# Redesigning a nanobody against a dinitrogenase iron-molybdenum cofactor protein

Target, the dinitrogenase iron-molybdenum cofactor protein from Bacillota (possibly one domain of it): MMKIAVAAEGDKVSLHFGKCPEFRVFHVEGGKVQALETLRNPGDEPGAIPDFLAEHGVSVVIAGGMGPRAEKLLKDSGIQVVTGVLGPVEDIVKSYLEGSL

Starting nanobody, numbered sequentially along the chain: QVQLVESGGGLVQAGDSLRLACAASGIIFSLSSMGWFRQAPGKEREYIARIGYIGLRQYYADSVKGRYTISRDNAKNTAYLQMNSLKPEDTANYYCAARVPVRDGNTTYLEQYWGQGTQVTVSS

The two are predicted to dock like this:
């Protein structure tokens, strides 16, 4: 079971990892989405978002953009980071799982 | 019932050190993020430091970096704030905070609990 967290603004990938309202978390097994859940952005305290995602067992984070401090904290926690993507959350997750990101 | 009880505050002189303690009950302490905030009279509450429970990463506000150290003792359900080289500007009521995951349906968020505070006064 793998957890992919997408920084989300409505149905679209957010441009801003730290300011997005929520993270949509896709539970994936065998390349198939098995469940969805939501993590509400825990706020702007230093390290709060990366720690929250790591504590939740997230394996991959996808966002439009991310600052270098957040990226380092996520990578130090063993989380794969994907940035520079835009579009509908479900399309981006599908592309990631197909290996086309 | 969650309770956070701070202790160790007092009146000291500039350059002195103090160690604050925050004893927690009613939470699973080993799975909670612990933090310290302060509020001086007439000012907004200010974030000071936070310590996580996975990897024990420590974070500090720029105003106290290098002078304050946050730590935790999970066996005692207690978080600490070591404050060195105190300045009159550090005078404030210091609050312990705990952040605990809460699930509501398919959404998880962090709920924050506060202590009552302990006063630190630094005279010049």
């Amino acid at each position: 079971m793998m957890k992919i967290a997408v920084a989300a603004e409505g149905d679209k990938v957010s441009l801003h990892f730290g300011k997005c309202p929520e993270f949509r978390v896709f539970h994936v097994e065998g390349g198939k989405v098995q469940a969805l859940e939501t993590l509400r952005n825990p706020g702007d305290e230093p390290g709060a978002i990366p720690d929250f995602l790591a504590e939740h067992g997230v394996s991959v984070v996808i966002a439009g953009g991310m600052g270098p401090r957040a990226e380092k904290l996520l990578k130090d926690s063993g989380i794969q980071v994907v940035t520079g993507v835009l579009g509908p959350v479900e399309d981006i997750v599908k592309s990631y799982l197909e290996g086309s990101l | 019932q969650v309770q956070l009880v701070e202790s160790g505050g007092g009146l000291v002189q500039a350059g002195d050190s103090l160690r604050l303690a925050c004893a927690a009950s009613g939470i699973i302490f080993s799975l909670s993020s612990m933090g310290w905030f302060r509020q001086a009279p007439g000012k907004e509450r200010e974030y000071i430091a936070r310590i996580g429970y996975i990897g024990l990463r420590q974070y500090y506000a720029d105003s106290v970096k290098g002078r304050y150290t946050i730590s935790r003792d999970n066996a005692k359900n207690t978080a600490y704030l070591q404050m060195n080289s105190l300045k009159p500007e550090d005078t404030a009521n210091y609050y312990c905070a705990a952040r605990v995951p809460v699930r509501d349906g398919n959404t998880t968020y962090l709920e924050q609990y506060w202590g009552q505070g302990t006063q630190v006064t630094v005279s010049s």

Every structure and outcome here is a computed prediction, and no affinity has been measured.

## Step 1: proline in place of Tyr53

Problem: If we swap in Pro53, is the binder predicted to hold the target any differently?

Solution: Not really, so the starting design remains the running best. In CDR2, proline rests against the target's helical Glu55 as tyrosine does, suggesting that the aromatic ring is dispensable. Losing the contacts of binder Ile54 with target Glu55 and binder Arg99 with target Pro42 has little apparent cost.

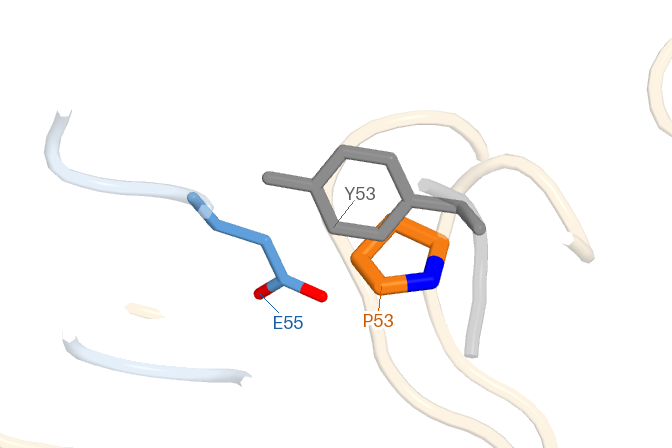
Proline in place of Tyr53 near target Glu55, with the old side chain gray, the new one orange and target residues blue. These views use one predicted model apiece and draw its polar contacts as dashes; the text counts only contacts that most of the models share.

## Step 2: glutamine in place of Asn106

Problem: Is the Gln106 variant predicted to bind more strongly?

Solution: No, it appears comparable and is set aside. This CDR3 residue hydrogen-bonds to Thr38, in a target strand, backbone to backbone. A longer side chain leaves that bond in place.

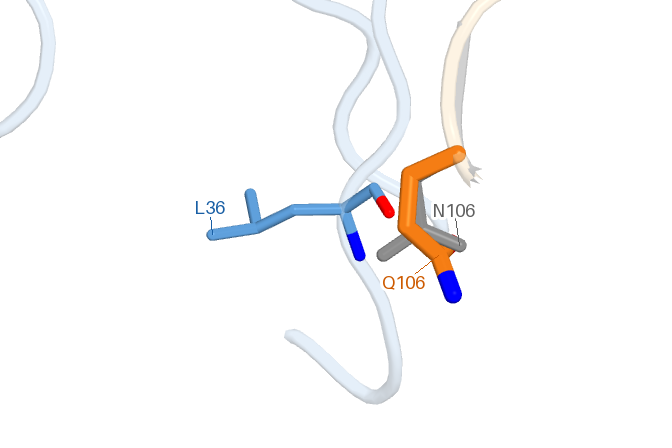
Glutamine in place of Asn106, with target Leu36.

## Step 3: leucine in place of Gly55

Problem: Does Leu55 leave the binder's predicted affinity unchanged?

Solution: No, predicted affinity increases, and this becomes the running best. Glycine makes no steady contact from this CDR2 position, while leucine grazes target Asp51, Ala54, Glu55 and Ser77. The backbone of binder Ile54 also gains a hydrogen bond to target Glu55. Since leucine's own contacts are faint, it may help mainly by steadying the loop.

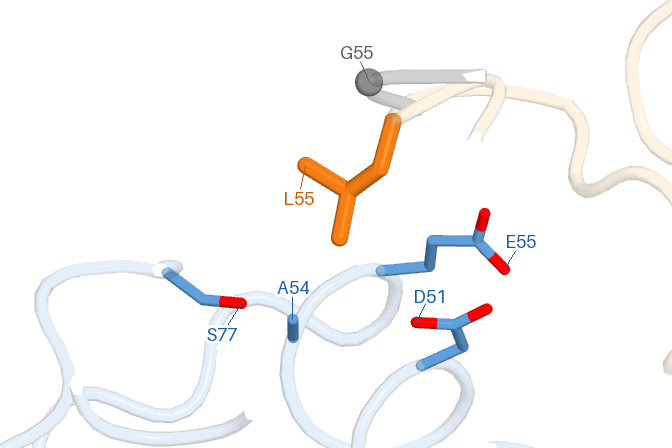
Leucine in place of Gly55, with target Asp51, Ala54, Glu55 and Ser77.

## Step 4: serine in place of Gly52

Problem: Is the Ser52 variant predicted to bind better than, worse than or the same as the running best?

Solution: Better, so serine joins Leu55 in the running best. Glycine only brushes target Glu55, whereas serine hydrogen-bonds to it and sits against target Asp51. The binder's Leu55 backbone now bonds to target Glu55 too, and binder Thr108 meets target Phe52. A small hydroxyl group seems well suited to the space between CDR2 and this acidic helix.

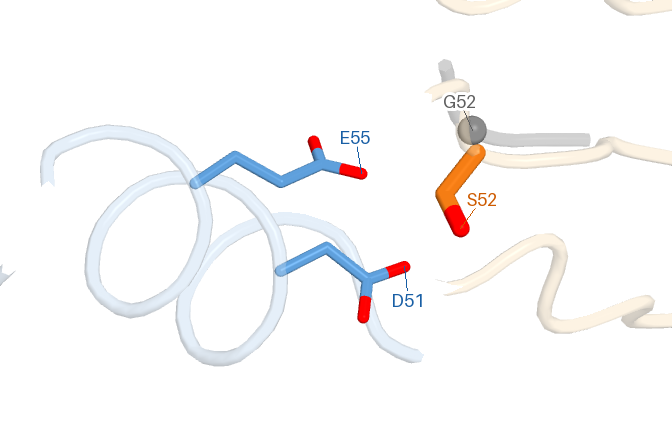
Serine in place of Gly52, with target Asp51 and Glu55.

## Step 5: aspartate in place of Arg99

Problem: With Asp99 swapped in, does the modelled grip on the target change?

Solution: Not really, and the running best stands. In CDR3, arginine forms a salt bridge with target Glu45, lies against target Pro42 and hydrogen-bonds to that proline's backbone. Aspartate gives all this up and puts a negative charge near Glu45. The contacts do not explain why this is tolerated.

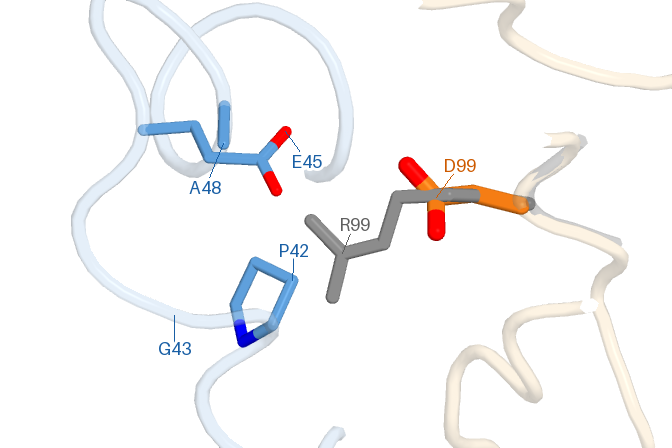
Aspartate in place of Arg99, with target Pro42, Gly43, Glu45 and Ala48.

## Step 6: phenylalanine in place of Ile54, leucine in place of Arg57, histidine in place of Tyr109

Problem: Is the variant with Phe54, Leu57 and His109 expected to bind more strongly?

Solution: No, it is expected to bind far more weakly and is dropped. In CDR2, Arg57 makes a salt bridge with target Asp51, hydrogen-bonds to target Ser77, and meets target Leu73 through packing and a bond to its backbone. Leucine merely skims Asp51. Phe54 lies against target Ala54 and Glu55, but binder positions 52, 54 and 55 all lose their hydrogen bonds to Glu55. In CDR3, His109 keeps tyrosine's contact with target Arg40. The lost polar bonds are a likely cause, though this step cannot separate the replacements.

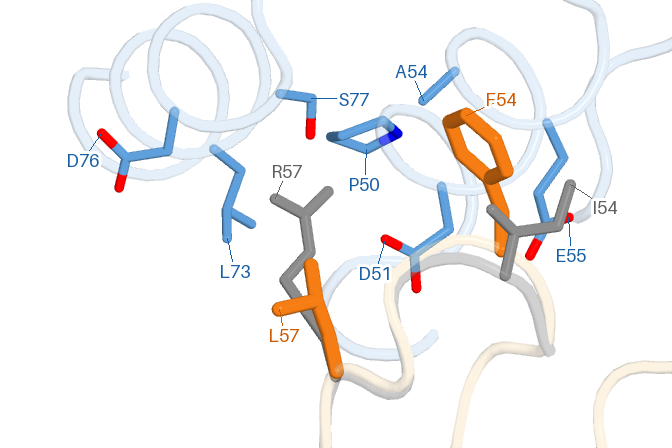
Leucine in place of Arg57 and phenylalanine in place of Ile54, with target Asp51, Ala54, Glu55, Leu73 and Ser77.

## Step 7: isoleucine in place of Thr108

Problem: Does Ile108 leave the computed affinity intact?

Solution: Yes, computed affinity is about the same, so threonine stays. Both residues pair their CDR3 backbone with target Thr38 and Arg40 and nestle against target Leu39 and Phe52. Both are branched near the backbone, a shape that suits strand pairing, and the hydroxyl appears unnecessary.

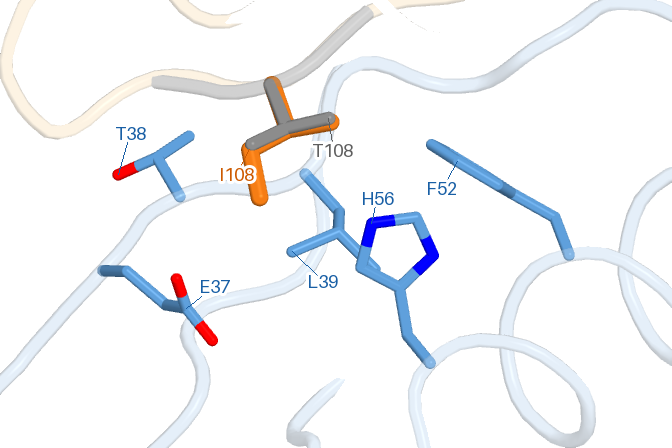
Isoleucine in place of Thr108, with target Thr38, Leu39 and Phe52.

## Step 8: glutamate in place of Asp104

Problem: Compared with the running best, is predicted binding of the Glu104 variant better, worse or the same?

Solution: About the same, and it is not kept. Neither acid makes lasting contact with the target from this CDR3 position, so the extra length probably has nothing to act on.

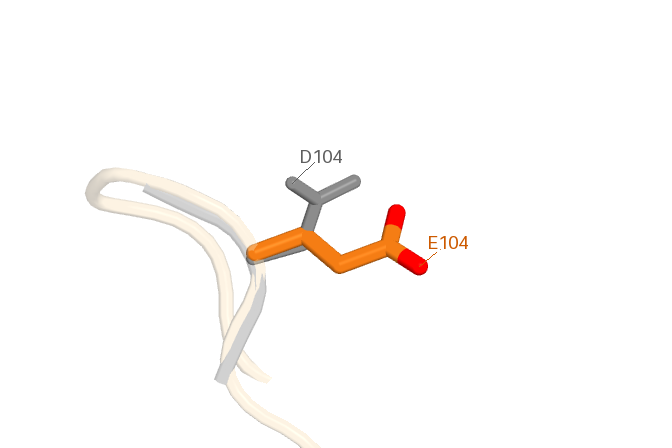
Glutamate in place of Asp104, with no target residue close enough to draw.

## Step 9: tyrosine in place of Arg50, alanine in place of Arg99, isoleucine in place of Leu110

Problem: If we swap in Tyr50, Ala99 and Ile110, does the predicted hold change?

Solution: Yes, the predicted hold is far weaker, and the running best stays. Arg50 in CDR2 forms a salt bridge with target Asp51, bonds to the backbone of target Pro46 and Gly47, and touches target Ala48. Tyrosine makes only glancing contacts. In CDR3, Ala99 loses target Pro42 and Glu45, while Ile110 keeps leucine's packing against target Pro42 and Phe52. Binder Ser52 gains a bond to target Asp51, but binder Arg57 slips off target Leu73. Since Arg99 proved replaceable in step 5, position 50 is the leading suspect, though it is not isolated here.

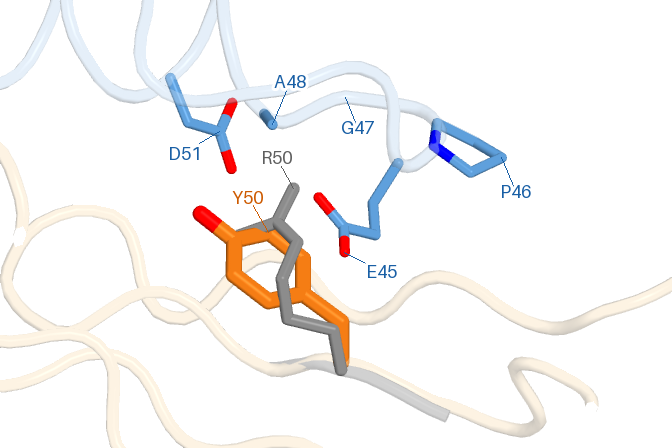
Tyrosine in place of Arg50, with target Pro46, Gly47, Ala48 and Asp51.

## Step 10: phenylalanine in place of Arg50

Problem: Is the Phe50 variant predicted to bind more tightly?

Solution: No, it appears to bind more weakly and is set aside. The ring only brushes target Pro46 and Gly47, with no means of replacing arginine's hydrogen bonds or its salt bridge to target Asp51. Binder Ser52 and Leu55 gain contacts with the target helix, while binder Arg99 loses target Pro42 and binder Thr108 loses target Phe52. Both aromatic variants suggest that this site favors a long, positive hydrogen-bond donor.

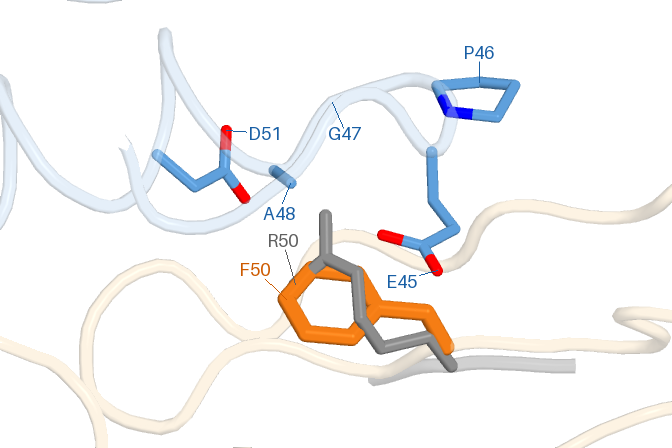
Phenylalanine in place of Arg50, with target Pro46, Gly47, Ala48 and Asp51.

## Step 11: histidine in place of Ser52

Problem: Does His52 preserve the binder's modelled affinity?

Solution: No, modelled affinity drops, so serine stays. Histidine still hydrogen-bonds to target Glu55 and presses against both it and target Asp51, which binder Leu55 now also touches. However, the backbones of binder Tyr53 and Ile54 lose their bonds to Glu55, and binder Arg50 loses its bond to target Gly47. The larger ring may keep its own contacts by displacing its neighbors.

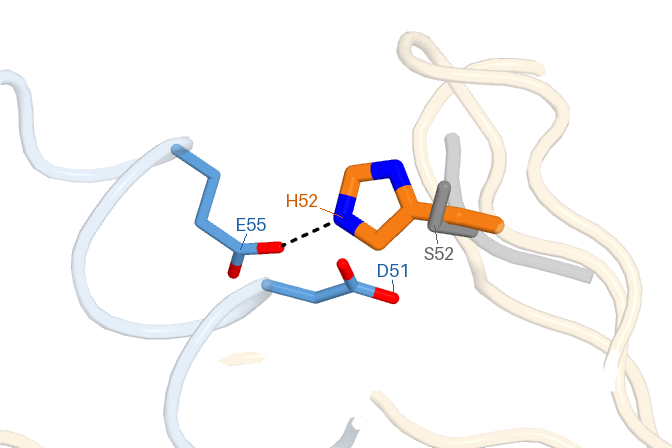
Histidine in place of Ser52, with target Asp51 and Glu55.

## Step 12: methionine in place of Arg57

Problem: Is the Met57 variant expected to bind better, worse or the same?

Solution: Far worse than the running best, which stands. Methionine is long and flexible but uncharged, and it hardly reaches target Asp51. Arginine's salt bridge there disappears, as do its links to target Leu73 and Ser77 and the binder's Leu55 backbone bond to target Glu55. Together with the leucine in step 6, this points to a need for arginine's charged, hydrogen-bonding tip.

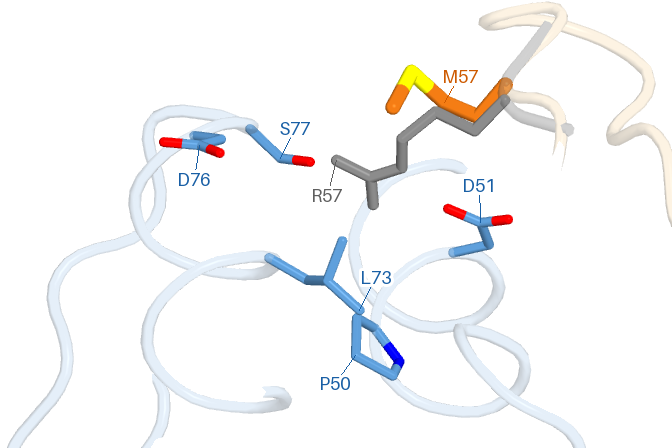
Methionine in place of Arg57, with target Asp51, Leu73 and Ser77.

## Step 13: glycine in place of Tyr53, isoleucine in place of Thr108, lysine in place of Gln112

Problem: With Gly53, Ile108 and Lys112 swapped in, is the binder predicted to hold on differently?

Solution: Yes, it holds on better in the model, and all three enter the running best. In CDR3, glutamine barely reaches Glu45 in the target's loop, whereas lysine forms a salt bridge with it. Gly53 sheds tyrosine's packing against target Glu55 but keeps the backbone bond, and Ile108 keeps threonine's contacts. Binder Arg50 now lies against target Glu45 and binder Leu55 against target Glu55, while binder Arg99 packs less with target Pro42. Ile108 alone made no difference in step 7, so the gain plausibly comes from Lys112, Gly53 or the combination.

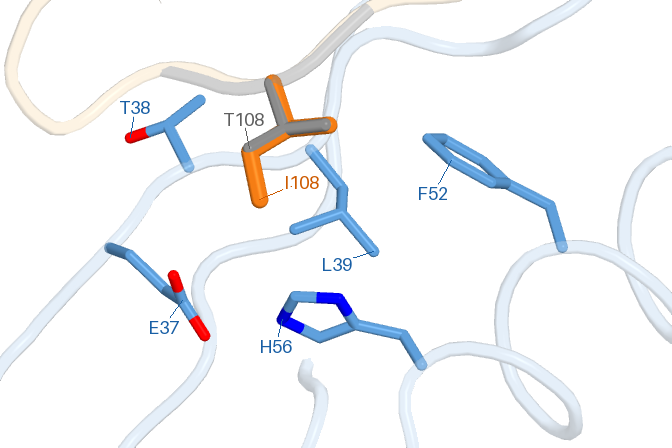
Isoleucine in place of Thr108, with target Thr38, Leu39 and Phe52.

## Step 14: lysine in place of Arg99

Problem: Is the Lys99 variant computed to bind more strongly?

Solution: No, it appears comparable, and arginine stays. Lysine reproduces the salt bridge with target Glu45 and the hydrogen bond to the backbone of target Pro42. Since aspartate was also tolerated, this position seems permissive about charge.

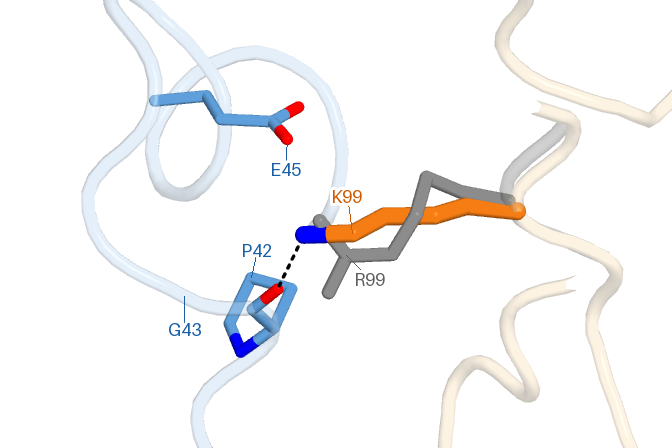
Lysine in place of Arg99, with target Pro42, Gly43 and Glu45.

## Step 15: serine in place of Gly53, aspartate in place of Tyr59, isoleucine in place of Leu110

Problem: Do Ser53, Asp59 and Ile110 leave predicted affinity intact?

Solution: No, predicted affinity falls sharply, and none is kept. Tyr59 in CDR2 spans target Pro46, Gly47, Asp51 and Leu73 and hydrogen-bonds to Asp51. Aspartate retains only Pro46, although it finds a salt bridge with target Arg69. Ser53 adds a bond to target Glu55, and Ile110 keeps leucine's partners. Among other shifts, binder Ile108 loses target Phe52. Removing the broad tyrosine ring may outweigh the new polar bonds, but the three effects are not separated.

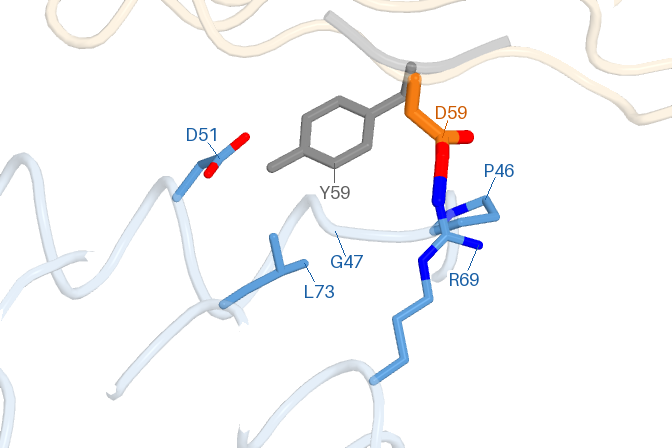
Aspartate in place of Tyr59, with target Pro46, Gly47, Asp51, Arg69 and Leu73.

## Step 16: serine in place of Leu31, glycine in place of Ser52, glycine in place of Leu55

Problem: Is predicted binding better, worse or the same with Ser31, Gly52 and Gly55?

Solution: Worse, so the running best is retained. Position 31 in CDR1 has no steady target contact with either residue. The glycines give up the hydrogen bonds and packing that Ser52 and Leu55 make with the target's Asp51 and Glu55 patch, leaving only faint contacts. Undoing the gains of steps 3 and 4 probably explains the decline.

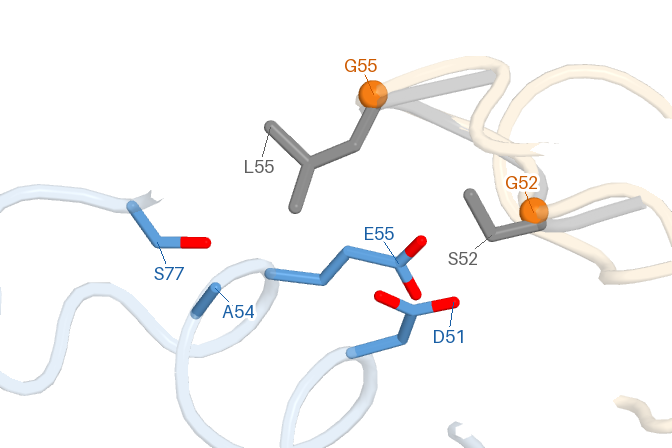
Glycines in place of Leu55 and Ser52, with target Asp51, Ala54, Glu55 and Ser77.

## Step 17: tyrosine in place of Gly53, glycine in place of Leu55, tyrosine in place of Lys112

Problem: If we swap in Tyr53, Gly55 and Tyr112, does the computed hold change?

Solution: Yes, the computed hold weakens greatly, and the variant is dropped. Tyr53 leans on target Glu55 but lacks glycine's backbone bond, Gly55 loses steady contact, and binder Ser52 no longer bonds to Glu55. Tyr112 trades the salt bridge with target Glu45 for a hydrogen bond, and binder Arg50 stops packing against target Glu45 and Ala48. Weaker attachment at both glutamates may account for the loss, with no single replacement isolated.

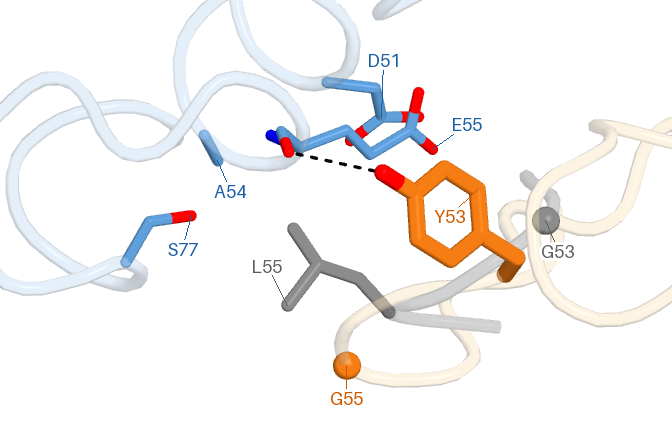
Glycine in place of Leu55 and tyrosine in place of Gly53, with target Asp51, Ala54, Glu55 and Ser77.

## Step 18: proline in place of Tyr59

Problem: Is the Pro59 variant predicted to bind more strongly?

Solution: No, it appears to bind more weakly and is not kept. Proline touches target Pro46 but loses target Gly47, Leu73 and Asp51, including the hydrogen bond. Binder Arg50, Ser52 and Ile54 also lose contacts with the target's acidic residues. Like aspartate, proline seems too short to cover the surface that tyrosine spans.

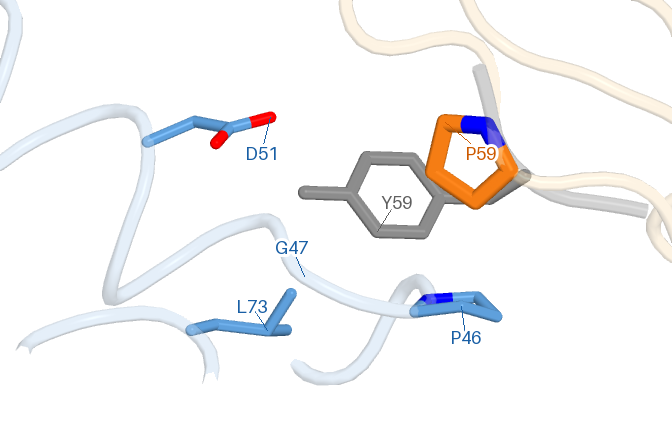
Proline in place of Tyr59, with target Pro46, Gly47, Asp51 and Leu73.

## What this target wants from a binder

The best design comes from step 13 and differs from the start by Ser52, Gly53, Leu55, Ile108 and Lys112. It is predicted to bind far better than the starting nanobody, and its interface is modelled with confidence.

Final sequence: QVQLVESGGGLVQAGDSLRLACAASGIIFSLSSMGWFRQAPGKEREYIARISGILLRQYYADSVKGRYTISRDNAKNTAYLQMNSLKPEDTANYYCAARVPVRDGNTIYLEKYWGQGTQVTVSS

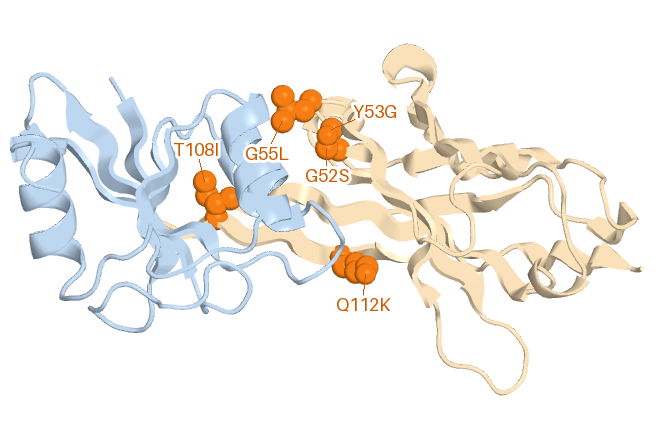
The final complex, with the target pale blue, the binder pale orange and side chains that differ from the start as orange spheres.

The predictions favor a CDR2 built around the target's acidic helix. Binder Arg50 and Arg57 supply charge to target Asp51 and hydrogen bonds to nearby backbone, while binder Tyr59 adds a broad ring and a hydroxyl. At target Glu55, they favor a small donor at binder position 52, leucine over glycine at 55, and a loop backbone placed to hydrogen-bond.

In CDR3, the favored design pairs the backbone of positions 106 and 108 with the target strand at Thr38 and Arg40. Position 108 accepts threonine or isoleucine, and binder Leu110 covers target Pro42 and Phe52. Binder Lys112 complements target Glu45, though its separate contribution is unknown. Positions 99, 104 and 106 tolerate the single replacements tried.

The predictions argue against hydrophobic or aromatic substitutes for the CDR2 arginines, short side chains at 59, a bulky ring at 52, and returning to glycine at 52 and 55.